The target is a DUF3892 domain-containing protein from Pseudomonadota.

Target sequence: MAHPDFYVSAVKYNSDSSHIAKLRVHVVDQITGRFKSDTYRDLTRPEVIEMIEGKKTFITIVKKTDGGWGRGANLEITSVKTDYLKTVRDESTKDNLENLPTF

Starting nanobody, numbered sequentially along the chain: DVQLQESGGGLVQAGGSLRLSCAASGSTRWIKSRGWWRQAPGKEREFVARIDMFGDTDLADSVKGRFTISIDSAENTLALQMNRLKPEDTAVYYCFADDRGDYWGQGTQVTVSS

Co-folded model of the target and the binder:
């Protein structure tokens, strides 16, 4: 199982909730998969898009009821007129961006 | 596409200090982490210190309290401040950067005389 460059644990929407404005990003040790859950940076959507264009990989994580973390889905850029972020949606999973907690 | 250049090594008496620098160029904006490893003659390369892009640091137990790692983002320069140096710190010190793989500098010699 390949580890990503970063985990995303939360999102902040813009004032009218029409798109994600910021993402809470954690650095992942790509060899071990370890990360520090209380160490993060809230990056803007354009910053994350630039990083994905630079071939950095992002996976969502969700806090489980038992206190552990579950892996979600990869982030991808979806371009219409303005680049957006989305997860690679699996019809059988709830681990996309809209299911992350907000901050 | 990252290039690393170390400087600041040299000969110093035990108890002294040195400051190593590592200038980074190329595609440096989103480097995940940077740090220092060292290799003494006849030994395997060993971890010394790392700082990630968010400023969190890790140091090897053998150097905690004596070495400090930092980044000058304006100059895009990684630094290792080495205080209270011991002969056991004698090694070639390598700068590294983690960005879609590992990038390494050429190394700089640090020699601590007793």
């Amino acid at each position: 199982m390949a580890h990503p460059d970063f985990y995303v644990s939360a999102v902040k929407y813009n004032s009218d909730s029409s798109h994600i404005a910021k993402l809470r990003v954690h650095v992942v040790d790509q060899i071990t998969g370890r990360f520090k859950s209380d160490t993060y940076r809230d990056l803007t959507r354009p910053e994350v898009i630039e990083m994905i264009e630079g071939k950095k990989t992002f996976i969502t994580i969700v806090k489980k009821t038992d206190g552990g973390w579950g892996r979600g889905a990869n982030l991808e850029i979806t371009s219409v007129k303005t680049d957006y972020l989305k997860t690679v949606r699996d019809e059988s999973t709830k681990d996309n961006l809209e299911n992350l907690p907000t901050f | 596409d990252v290039q690393l250049q170390e400087s600041g090594g040299g000969l110093v008496q035990a108890g002294g200090s040195l400051r190593l620098s590592c200038a980074a160029s190329g595609s440096t904006r989103w480097i995940k982490s940077r740090g220092w490893w060292r290799q003494a003659p006849g030994k395997e390369r060993e971890f010394v210190a790392r700082i990630d892009m968010f400023g969190d640091t890790d140091l090897a137990d053998s150097v905690k309290g004596r070495f400090t790692i930092s980044i000058d983002s304006a100059e895009n320069t990684l630094a290792l401040q080495m205080n209270r140096l011991k002969p056991e710190d004698t090694a070639v010190y390598y700068c590294f950067a983690d960005d879609r793989g590992d990038y390494w500098g050429q190394g700089t010699q640090v020699t601590v005389s007793s």

All structures and binding changes here are computed rather than measured, and reflect how a structure prediction model scores each variant's interface.

The first design carries D56N in CDR2 and scores about level with the starting nanobody, which remains the template, the best design so far. The binder's Asp56 lies against the target's Lys36 and Thr39, forming a salt bridge with the lysine. Asparagine keeps the size without the charge, so that bridge may be dispensable, although the variant cannot be placed reliably enough to tell.

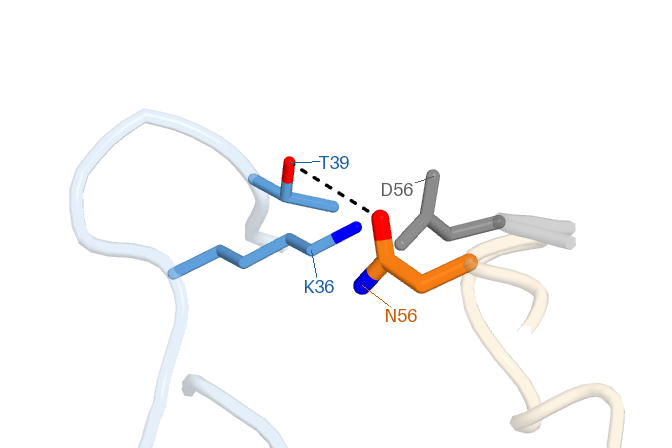
D56N beside the target's Lys36 and Thr39, with the old side chain in gray, the new one in orange and target residues in blue. Only one of the repeated predictions is pictured each time, with dashes for its possible hydrogen bonds; a bond that most other predictions lack is treated as absent in the text.

F54Y, also in CDR2, underperforms the template in silico. The binder's Phe54 rests on a largely β-strand surface formed by the target's Val25, His26, Val27, Tyr40 and Arg41. The tyrosine's position is uncertain, but its hydroxyl may be costly to bury beside the valines.

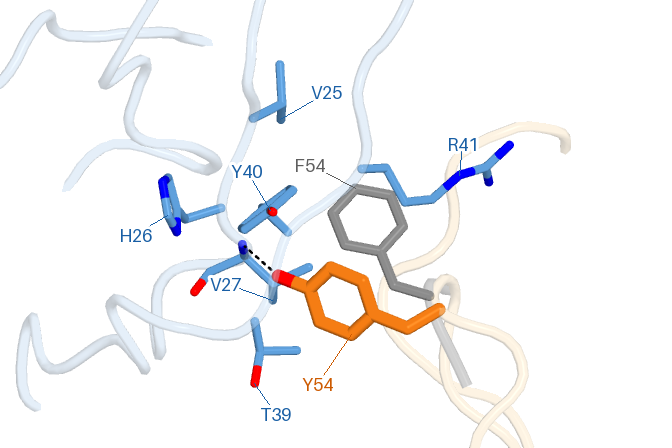
F54Y with the target's Val25, His26, Val27, Thr39, Tyr40 and Arg41.

With F54E, the design is inferior by the score. Glutamate could in principle pair with the target's Arg41, but no dependable arrangement emerges. Trading a ring for a carboxylate probably leaves the target's valines without a nonpolar partner.

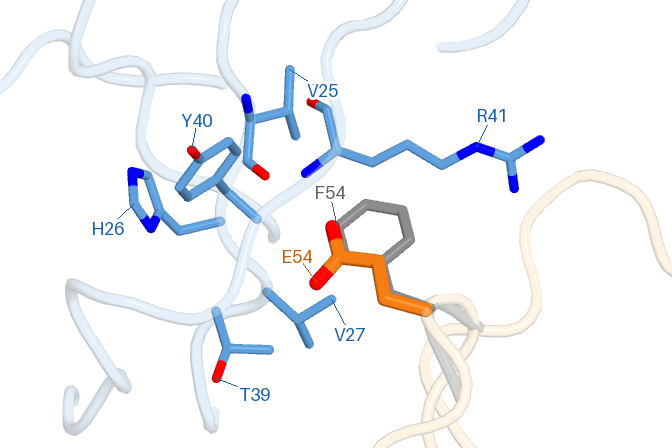
F54E laid onto the template's pose, near the target's Val25, Val27 and Arg41.

The pair K32R/F54P underperforms in silico. In CDR1, the binder's Lys32 touches the target's Asp5, Phe6 and Val27, with a salt bridge to Asp5 and a hydrogen bond to the backbone of Val28. Arginine retains the charge, while proline removes the aromatic ring and constrains CDR2. The new contacts are unresolved, and the loss cannot be assigned to either edit.

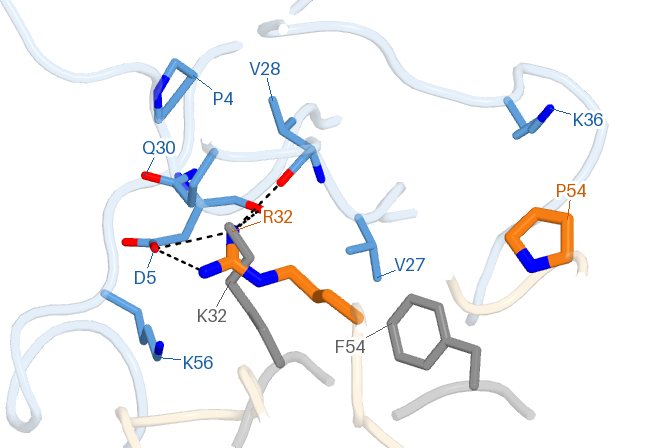
K32R/F54P with target residues including Asp5, Val27, Val28 and Lys36.

By the score, W30Y is inferior to the template. The binder's Trp30, in CDR1, lies across the target's Glu47, Glu50 and Met51, a helical patch. The model does not settle on a placement for the variant, but the smaller tyrosine ring may cover this surface less well than an indole.

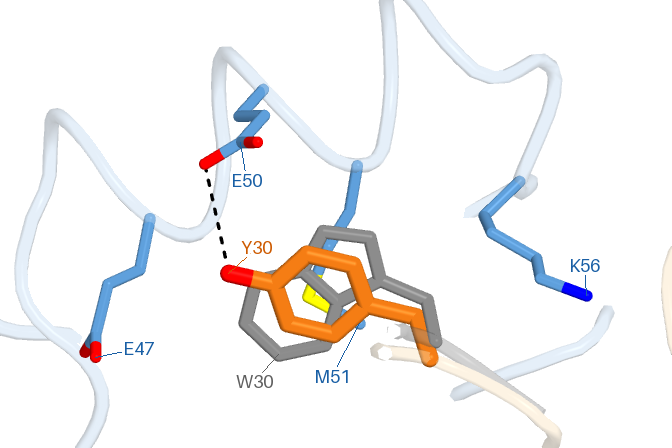
W30Y with the target's Glu47, Glu50, Met51 and Lys56.

The design with M53I/D98Y outperforms the template in silico. The binder's Met53 touches the target's Phe6 and Val27, whereas Ile53 keeps only Phe6. In CDR3, Asp98 has no consistent partner, but Tyr98 leans against the target's Gln30. The added aromatic contact is a plausible source of the gain, as is a less flexible side chain at 53, and neither edit is tested alone. Both pass into the new template.

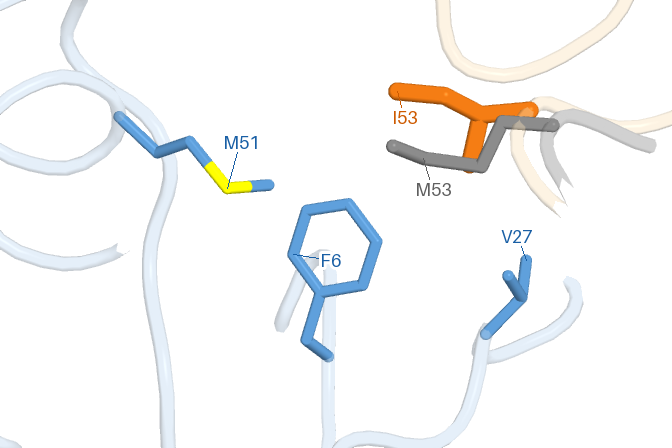
M53I with the target's Phe6, Val27 and Met51.

On that background, K32L is superior by the score. The lysine's salt bridge to the target's Asp5 disappears, as do its hydrogen bonds to Gln30 and the Val28 backbone. The binder's Leu32 instead nestles among the target's Asp5, Phe6, Val27 and Gln30, suggesting that a compact nonpolar group suits this spot better than a charge. Elsewhere, the binder's Trp37 gains contact with the target's Ile31, and the binder's Asp56 switches its salt bridge from the target's Lys36 to Arg41. Leu32 is carried forward.

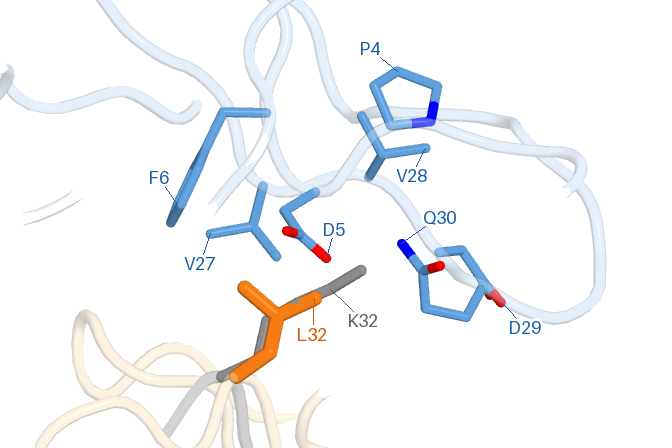
K32L among target residues including Asp5, Phe6, Val27 and Gln30.

L32Y/F54Y underperforms this template by a wide margin in silico. Before the edits, the binder's Leu32 and Phe54 share the target's Phe6 and Val27. Phe54 also reaches the target's Val25, Arg41 and Leu43, with a backbone hydrogen bond to Arg41. Two larger, more polar side chains may overcrowd this patch, though their placement is unreliable. F54Y is already unfavorable alone, so the share due to Tyr32 is unclear.

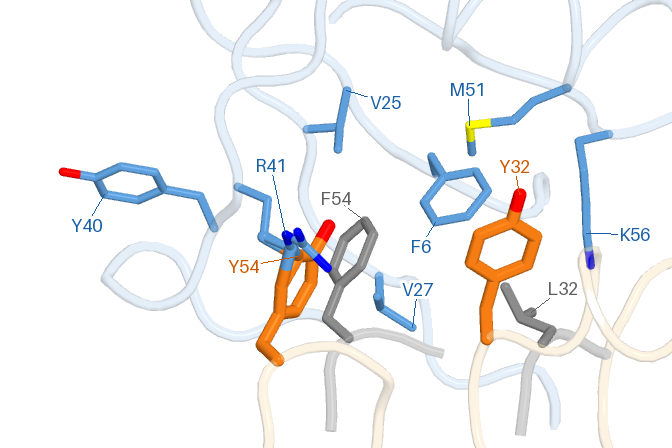
L32Y/F54Y with target residues including Phe6, Val25, Val27 and Arg41.

F54S gives a design far inferior by the score. Ser54 has none of the ring's contacts and only grazes the target's Phe35. The nanobody shifts, taking its Leu32 away from the target's Val27 and Gln30, and its Trp37 away from the target's Ile31. Phe54 therefore appears to anchor the whole arrangement.

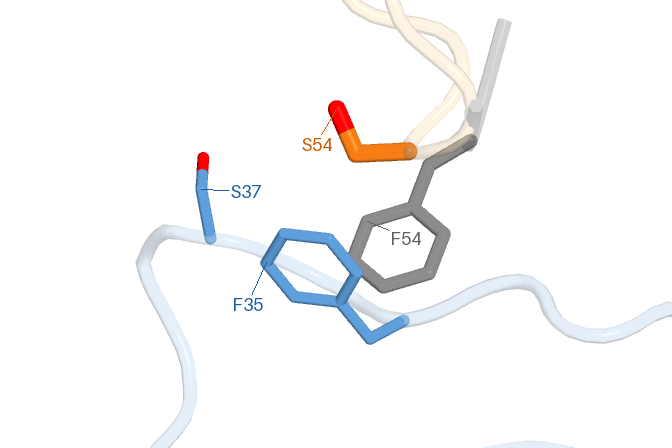
F54S near the target's Phe35 and Ser37, with the old binder laid onto the new pose.

With W30H, the nanobody underperforms heavily in silico. The template's Trp30 contacts the target's Glu50, Met51 and Lys56, and makes a backbone hydrogen bond with that lysine. No trustworthy geometry is available for histidine, but like tyrosine it offers less nonpolar surface, which may explain both results.

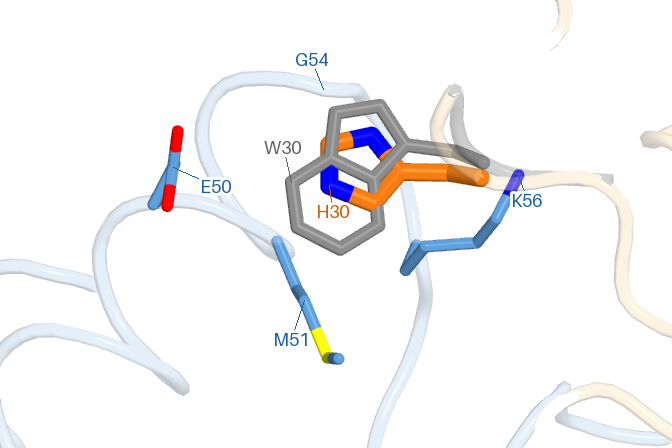
W30H with the target's Glu50, Met51, Gly54 and Lys56.

D56G is inferior by the score. The binder's Asp56 touches the target's Thr39 and pairs with Arg41, while glycine holds no lasting contact. The binder's Trp30 and Phe54 also lose the target's Glu50 and Leu43, respectively, and its Asp58 comes close to the target's like-charged Asp29. Since asparagine is tolerated in the starting design, having a side chain here may matter more than its charge, though the backgrounds differ.

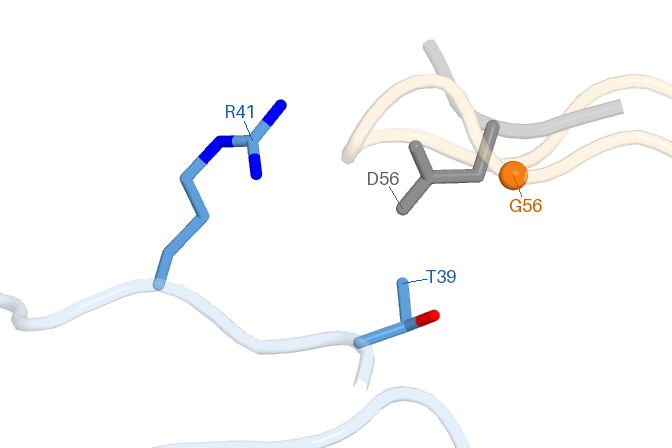
D56G with the target's Thr39 and Arg41.

S33V, in CDR1, outperforms the template by a large margin in silico. Neither serine nor valine makes a persistent contact with the target, so the contacts do not explain the gain. A β-branched, nonpolar residue might steady the binder's own structure next to Leu32, but that is conjecture. Val33 joins the template.

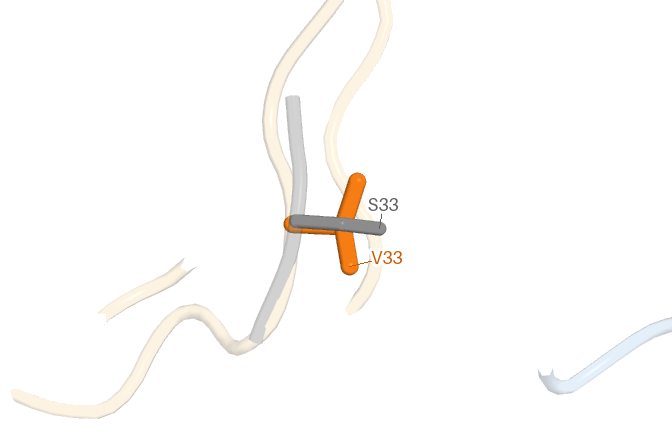
S33V, with no target residue close enough to be drawn.

The score puts D52L far below the new template. Both aspartate and leucine at this CDR2 position touch the target's Val27, and the differences appear in CDR1. The binder's Leu32 leaves the target's Val27 and Gln30 and meets Lys56. The binder's Trp30 trades the target's Gly54 for Glu47, which also gains a salt bridge from the binder's Arg29. The bulkier leucine seems to displace CDR1, at a cost the new contacts do not repay.

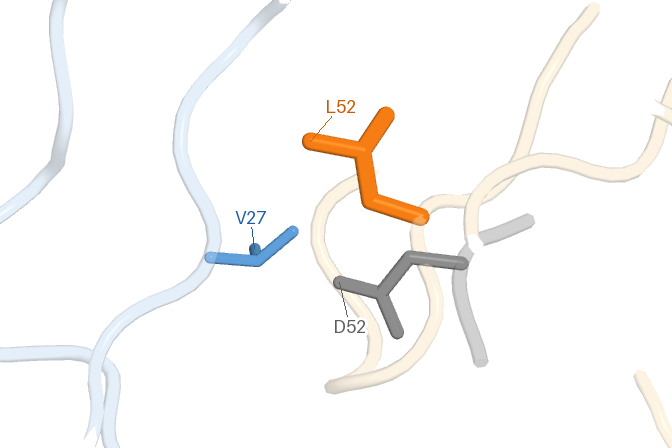
D52L beside the target's Val27.

D58F underperforms sharply in silico. The binder's Asp58 forms a salt bridge with the target's Lys36, whereas Phe58 finds no stable partner. The hydrogen bond from the binder's Tyr98 to the target's Gln30 is lost as well. This position apparently benefits more from complementary charge than from nonpolar bulk.

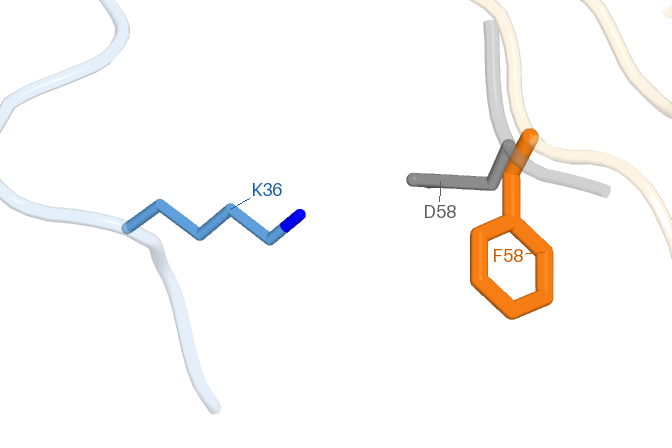
D58F beside the target's Lys36.

A design bearing R29Y is greatly inferior by the score. The binder's Arg29 pairs with Glu50 on the target's helix. The variant's binding geometry is uncertain, but a neutral tyrosine cannot preserve that salt bridge, a likely reason for the drop.

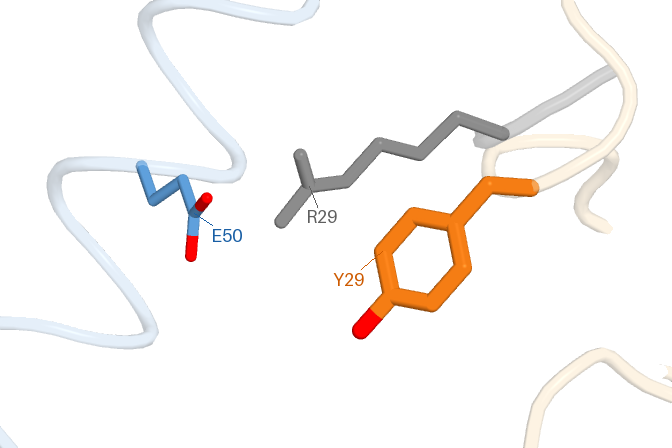
R29Y laid onto the template's pose, beside the target's Glu50.

In silico, L32M falls well short of the template, a large loss. Methionine retains leucine's contacts with the target's Asp5 and Phe6, but gives up Val27 and Gln30 and reaches the target's Lys56 instead. Both side chains are nonpolar, so leucine's branched shape probably matters as well as its hydrophobicity.

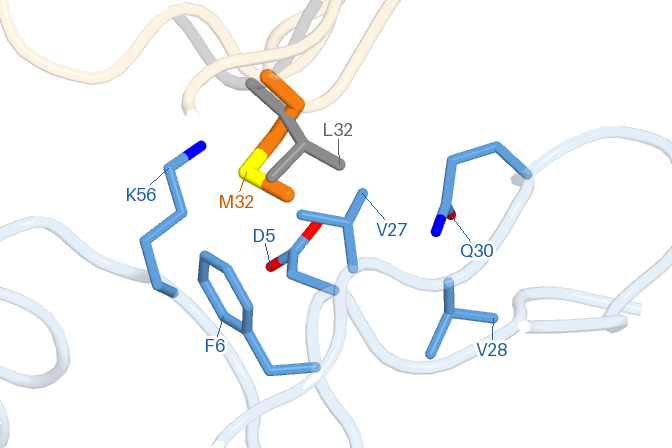
L32M with the target's Asp5, Phe6, Val27, Val28, Gln30 and Lys56.

The best design overall carries K32L/S33V/M53I/D98Y. It is far superior to the starting nanobody by the score, and its interface is predicted with moderate confidence.

Final sequence: DVQLQESGGGLVQAGGSLRLSCAASGSTRWILVRGWWRQAPGKEREFVARIDIFGDTDLADSVKGRFTISIDSAENTLALQMNRLKPEDTAVYYCFAYDRGDYWGQGTQVTVSS

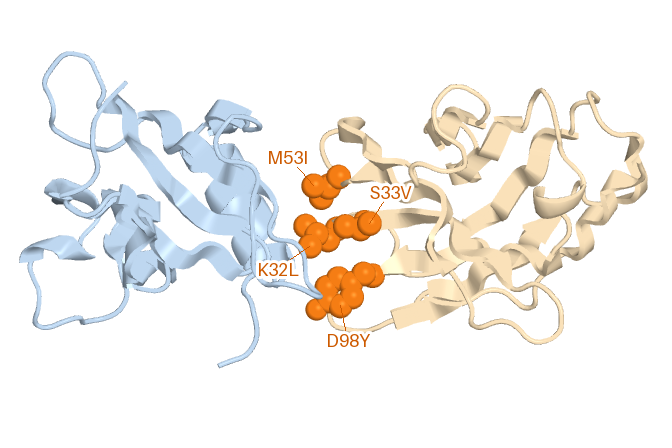
The final complex, with the target in pale blue, the binder in pale orange and the side chains changed by K32L/S33V/M53I/D98Y as orange spheres.

Against this target, the predictions favor a closely fitted nonpolar center over its Phe6, Val25, Val27 and Leu43. The binder supplies this with phenylalanine at 54 and a branched leucine at 32, with Ile53 alongside. A broad tryptophan ring at 30 covers the target's helix at Glu50, Met51 and Gly54. Valine at 33 helps greatly without a steady target contact, and tyrosine at 98, facing the target's Gln30, is favored at least in combination with Ile53.

Around that center, the predictions favor complementary charges, most clearly the binder's Arg29 opposite the target's Glu50 and the binder's Asp58 opposite the target's Lys36. The binder's Arg50 and Asp99 also pair with the target's Asp29 and Lys56, respectively, though neither is tested by an edit. Small polar side chains suit binder positions 52 and 56. For predicted binding, the changes to avoid are shrinking Trp30, removing the ring of Phe54 or making it polar, swapping Leu32 for a long flexible chain, stripping position 56 to glycine, and putting bulky uncharged residues at 29, 52 or 58.